Interviewer: The target is a bacterial blue (type 1) copper domain-containing protein: METSMSTETQEAPAASTETLVATDDSASMSEGAEVEIEDFAYVSAAITIKVGTTVTWTNKDSVRHTVSSDTGLFESGLFGKGESFSHTFTEAGTFTYHCAPHPYMKGTVIVE

The starting nanobody is: EVQLQESGGGLVQAGGSLRLSCAASGRTFRLYIMGWFRQAPGKEREFVAEIILIDGATYYADSVKGRFTISRDNAKNTVYLQMNSLKPEDTAVYYCAAGFRDERPFAYWGQGTQVTVSS

Predicted complex (target, then binder):
Amino acid sequence: METSMSTETQEAPAASTETLVATDDSASMSEGAEVEIEDFAYVSAAITIKVGTTVTWTNKDSVRHTVSSDTGLFESGLFGKGESFSHTFTEAGTFTYHCAPHPYMKGTVIVE
Amino acid sequence: EVQLQESGGGLVQAGGSLRLSCAASGRTFRLYIMGWFRQAPGKEREFVAEIILIDGATYYADSVKGRFTISRDNAKNTVYLQMNSLKPEDTAVYYCAAGFRDERPFAYWGQGTQVTVSS
């Protein structure tokens, strides 16, 4: 149950994937944004996106991490080096998240 | 000052067991996140296991899950790594590492202890 691939706002905790694969790193489509996980940090820790944007997190650390919504709206489960998690934000708002085993790691997605 | 001292490394035959110990000092023990990493010659250091001492949660690398167990003794301010069913590919220098939940994890490192698994 640790893998969340939600693509709809109503399925925030479930991992509904709107992209079939967690491989592409491109924010060039203006509909995607990328966040790297490196050195126990989300990079960038805060991003601003438009409604409908898919954000993809890619873990660069050898330690496994999660992308866990502070309110339970999305949850990646643990994923390892080179693996990715994606979530599409379909409602405006401010969405904070953390790494479950390492809550020092905090991030924010601002959706407008 | 946080200090970490590993012990328990050595030579063991494949299929055997070892228990590593890491004694921690300098801060209140239950506030630590503690873990083990290992580095084989010519390879990057890799995560092995972690324990969050305040709540006892544990996490493992896939390569050791089911064979290794991380545990603690709060009275001795010590974390253990029980390594069972050892394989030659487990040969590495094992490092104890520590940090805190509200700070950067794994900011403090021990000197390492050699584990060698002979076939």

Designer: Every structure and outcome here comes from computational prediction, not measurement.

Interviewer: Numbering each chain sequentially, what does Arg104Tyr in the binder's CDR3 do?

Designer: It outperforms the start in silico and becomes the template. Arginine forms a salt bridge with target Asp39 and rests against target Tyr104. Tyrosine keeps the latter contact, hydrogen-bonds to Asp39 and packs against both Asp39 and target Phe40, a fuller fit that probably helps. Elsewhere, binder Tyr32 engages target Pro101 and Pro103, while binder Arg101 loses a backbone hydrogen bond.

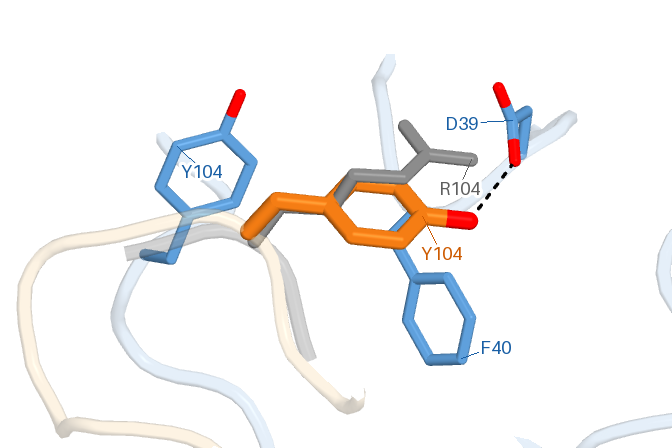
Arg104Tyr, with the old side chain gray, the new one orange, and target Asp39, Phe40 and Tyr104 blue. The close-ups each come from a single predicted structure, whose polar contacts are dashed; a bond that most other predictions lack is treated as absent in the text.

Interviewer: What about Glu50His in CDR2 with Tyr104Ala?

Designer: That candidate underperforms badly in silico. It removes the side chains that hydrogen-bond to target His102 and Asp39, but no reliable pose emerges to show what replaces them.

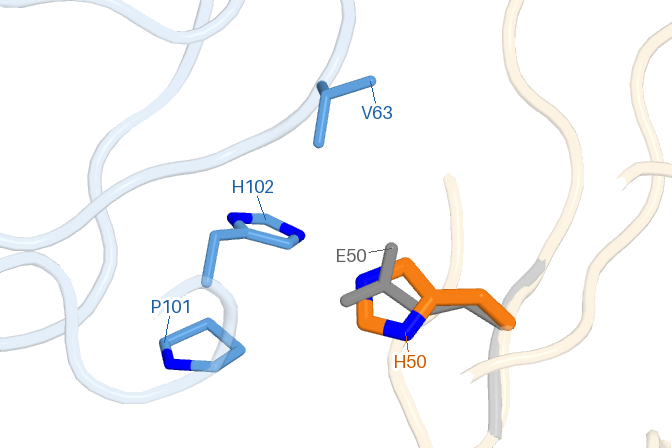
Glu50His overlaid on the earlier pose, with target Val63, Pro101 and His102.

Interviewer: And Glu50Gln with Asp102Glu in CDR3?

Designer: This also underperforms heavily, and its placement is uncertain. Binder Asp102 only grazes target Tyr104, so I suspect Glu50's charge matters beside target His102, though either swap could be responsible.

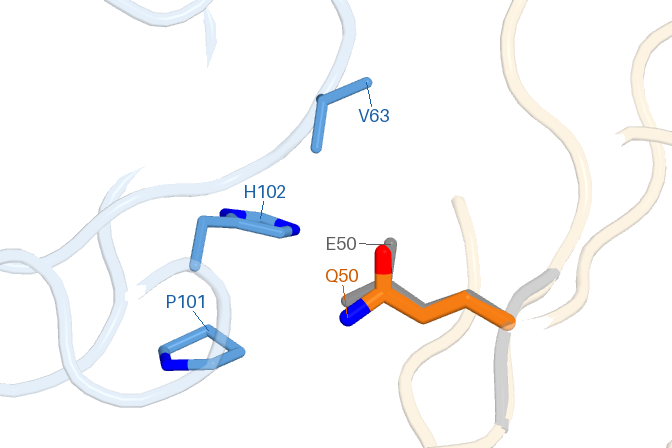
Glu50Gln overlaid on the earlier pose, with target Val63, Pro101 and His102.

Interviewer: How do Tyr59Asp in CDR2 and Arg101Tyr in CDR3 fare?

Designer: They outperform the template in silico, and both carry forward. Position 59 trades packing against target Leu78 and Pro101 for a salt bridge with target Arg64, which binder Asp62 gives up. Position 101 stays against target Pro103, and binder Asp102 gains a bridge to target Lys106. The new charge pairs may explain the gain.

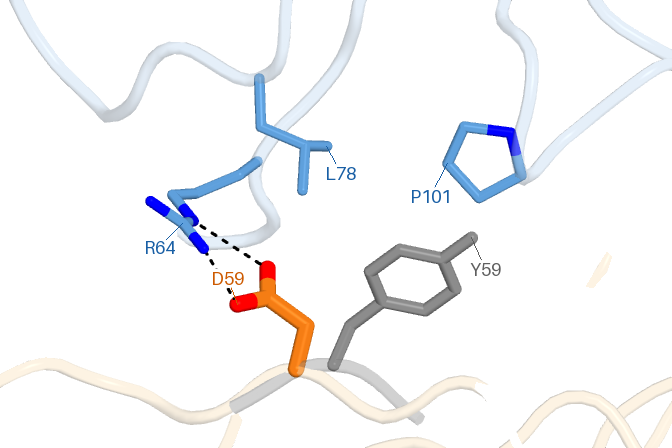
Tyr59Asp with target Arg64, Leu78 and Pro101.

Interviewer: What happens with Tyr101Lys and Tyr104Trp?

Designer: The pair underperforms. Lysine still meets target Pro103, and tryptophan covers the same patch as tyrosine but lacks its hydrogen bond to target Asp39. The bridge to target Lys106 also goes, as does binder Pro105's contact with target Tyr104, although binder Asp62 regains its bridge.

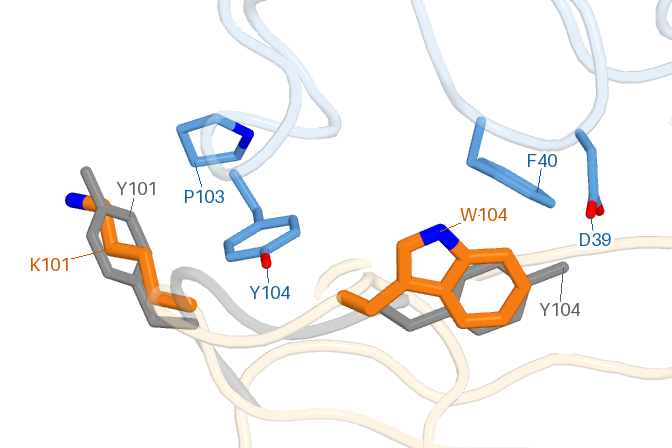
Tyr104Trp and Tyr101Lys with target Asp39, Phe40, Pro103 and Tyr104.

Interviewer: And Ile33Leu in CDR1 with Tyr104Glu?

Designer: In silico, it underperforms. Either residue at 33 hardly reaches the target. Glutamate at 104 loses contact with target Asp39 and Phe40, plausibly because the two acids repel.

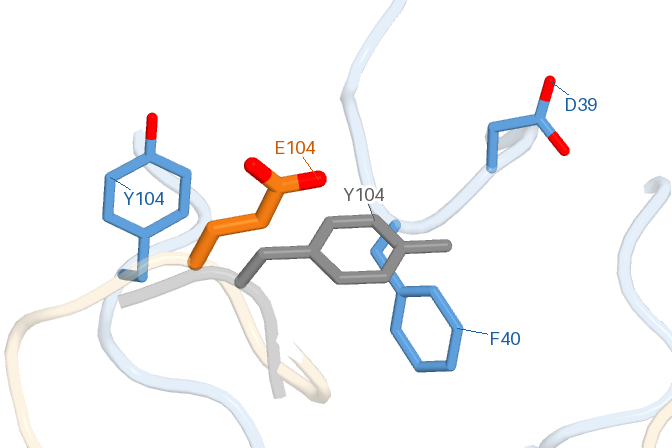
Tyr104Glu with target Asp39, Phe40 and Tyr104.

Interviewer: Suppose CDR1 takes Tyr32Trp and Ile33Pro.

Designer: That candidate underperforms too. Tryptophan preserves the hydrogen bond to target Pro101's backbone and the packing against Pro103, while proline loses only isoleucine's faint contacts. These changes don't readily explain the drop.

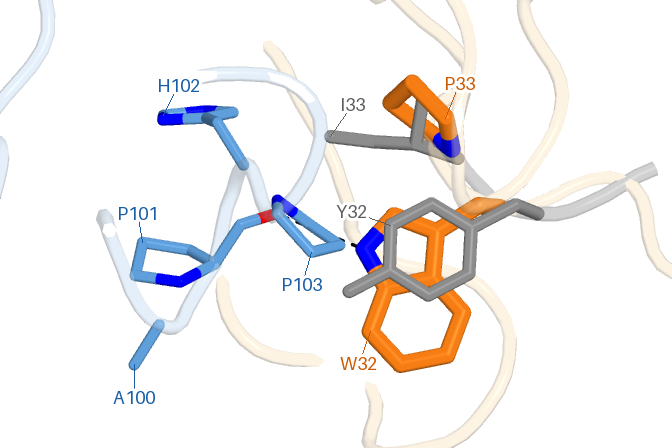
Tyr32Trp and Ile33Pro with target Ala100, Pro101, His102 and Pro103.

Interviewer: What does Tyr101Arg do alone?

Designer: It comes out about level with the template, which stays. Both side chains lie against target Pro103, and losing the bridge to target Lys106 costs little. This points to Tyr59Asp as the source of the earlier paired gain.

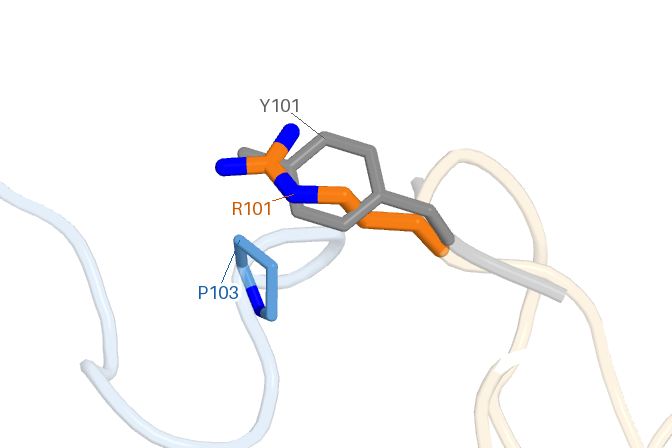
Tyr101Arg with target Pro103.

Interviewer: How about Glu50Leu with Tyr104Phe?

Designer: It underperforms by a wide margin in silico, with no dependable pose. Neither new side chain can hydrogen-bond, so the polar links to target His102 and Asp39 are presumably lost.

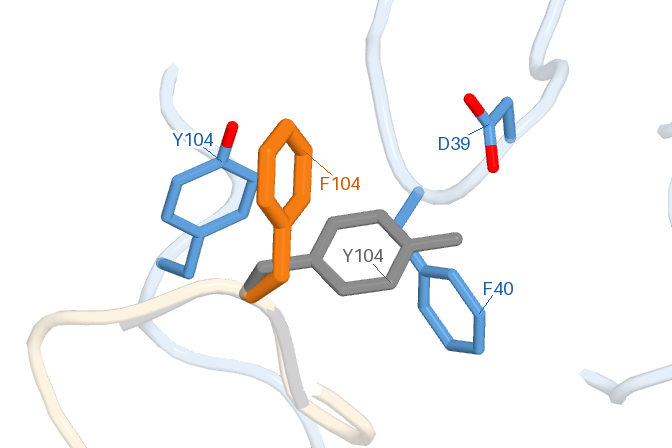
Tyr104Phe overlaid on the earlier pose, with target Asp39, Phe40 and Tyr104.

Interviewer: And Tyr101Arg with Tyr104Lys?

Designer: This candidate outperforms the template in silico and replaces it. Arginine keeps the contact with target Pro103 and makes little difference alone, so lysine likely earns the credit. It retains tyrosine's packing against target Asp39, Phe40 and Tyr104, and turns the hydrogen bond with Asp39 into a salt bridge. The bridge to target Lys106 again disappears.

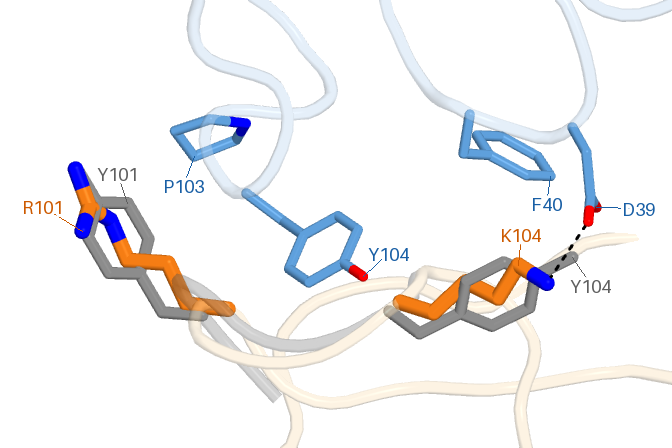
Tyr104Lys and Tyr101Arg with target Asp39, Phe40, Pro103 and Tyr104.

Interviewer: What comes of Asp59Tyr with Glu103Asp in CDR3?

Designer: Together they underperform. Tyrosine touches target Leu78 and regains Pro101, but surrenders the salt bridge to Arg64. That seems the likelier cause, since either acid at 103 merely brushes target Tyr104.

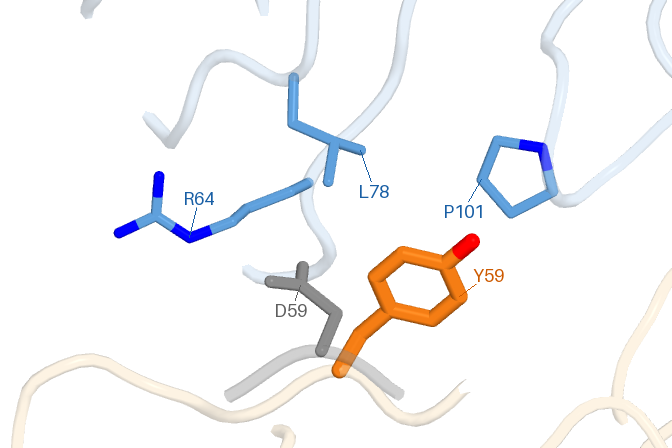
Asp59Tyr with target Arg64, Leu78 and Pro101.

Interviewer: And Glu103Ile with Lys104Leu?

Designer: The result underperforms in silico. Position 103 remains peripheral. Leucine still lies against target Phe40 and Tyr104 but cannot pair with Asp39, suggesting that hydrophobic contact does only part of lysine's job.

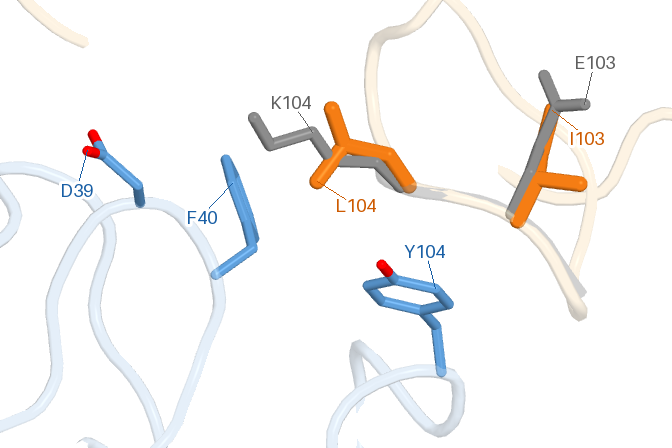
Lys104Leu and Glu103Ile with target Asp39, Phe40 and Tyr104.

Interviewer: What about Phe106Leu in CDR3?

Designer: It roughly ties with the template and isn't kept. Leucine meets target Phe40 as phenylalanine does, so an aromatic ring seems optional here.

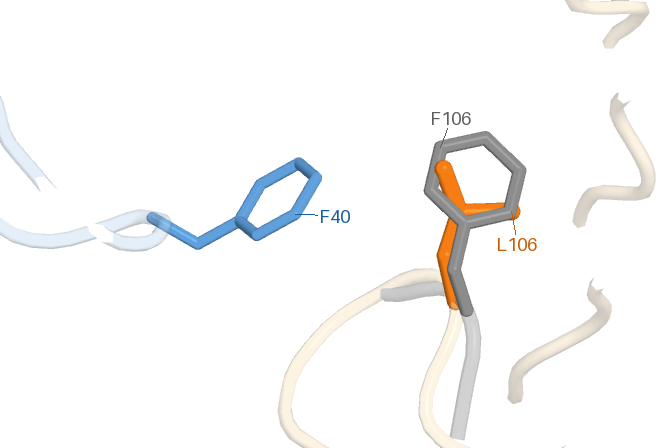
Phe106Leu with target Phe40.

Interviewer: How does Asp59Asn fare with Pro105Ile in CDR3?

Designer: It underperforms sharply in silico. Asparagine replaces the salt bridge to target Arg64 with a hydrogen bond to its backbone. Isoleucine keeps proline's contacts with target His102 and Tyr104 but loses Phe40, and binder Lys104 stops packing against Asp39 and Phe40. Proline's rigidity may position the loop, though the two effects can't be separated.

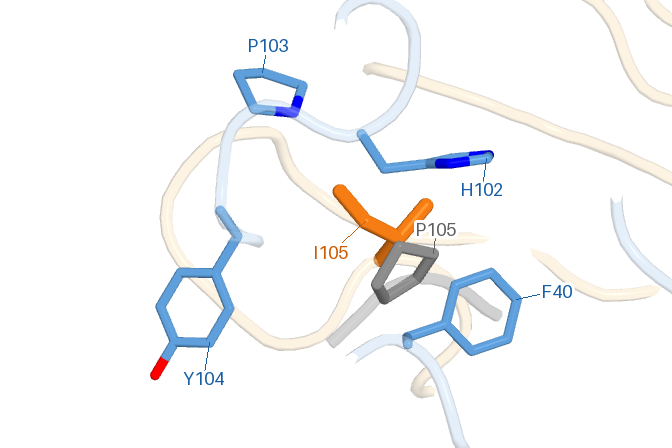
Pro105Ile with target Phe40, His102, Pro103 and Tyr104.

Interviewer: And Asp59Glu with Lys104Trp?

Designer: That candidate greatly underperforms. Glutamate keeps the bridge to target Arg64 but loses Leu78, while tryptophan keeps target Phe40 and Tyr104 but loses Asp39. The binder shifts, and its framework Phe47 loses a backbone hydrogen bond to target Ser62. Perhaps the larger side chains don't fit the earlier arrangement.

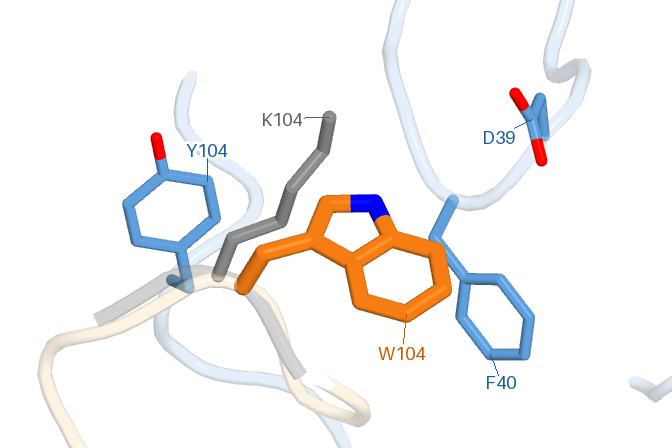
Lys104Trp with target Asp39, Phe40 and Tyr104, the old binder overlaid on the new pose.

Interviewer: What do Glu50Arg and Asp102Met do?

Designer: They underperform severely in silico, leaving no trustworthy pose. Binder Asp102 only skims target Tyr104, so the likelier problem is a long, positive side chain replacing the acid that bonds to target His102.

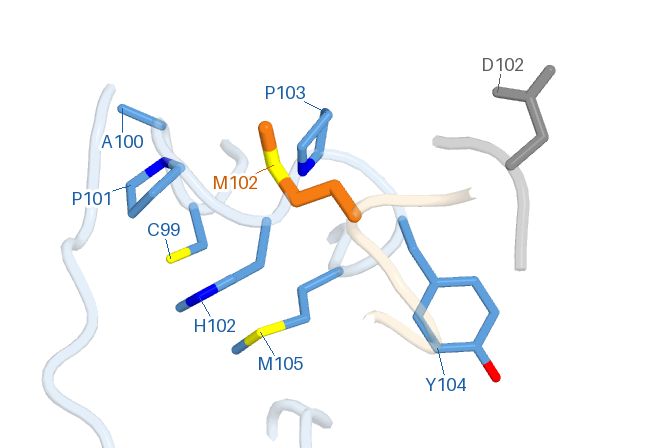
Asp102Met overlaid on the earlier pose, with target residues Cys99 through Met105.

Interviewer: Which design is best overall?

Designer: The template carrying Tyr59Asp and Arg104Lys, which far outperforms the start in silico and has a confidently predicted interface: EVQLQESGGGLVQAGGSLRLSCAASGRTFRLYIMGWFRQAPGKEREFVAEIILIDGATDYADSVKGRFTISRDNAKNTVYLQMNSLKPEDTAVYYCAAGFRDEKPFAYWGQGTQVTVSS

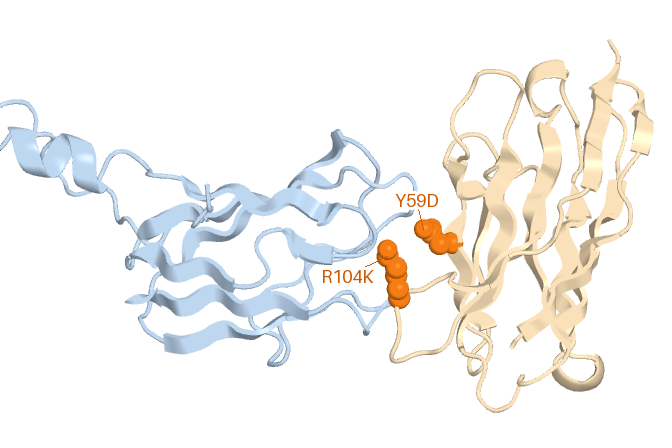
The final complex, with the target pale blue, the binder pale orange and side chains that differ from the start as orange spheres.

Interviewer: So what does this target want from a binder?

Designer: The predictions favor a residue at binder position 104 that both bonds to target Asp39 and packs against target Phe40 and Tyr104. Lysine does best, then tyrosine. At 59 they favor aspartate, paired with target Arg64.

Keep binder Glu50 facing target His102: every candidate replacing it fares far worse, although each carries a second swap. Binder Pro105 also seems worth keeping. The modelled interface further rests on binder Tyr32 and Ile52 at target Pro101, and on framework Phe37 and Phe47 at target Val63. Position 101 accepts arginine or tyrosine, and 106 phenylalanine or leucine.

On the evidence of paired swaps, the predictions disfavor removing the charge at 59, or putting glutamate, leucine or tryptophan at 104.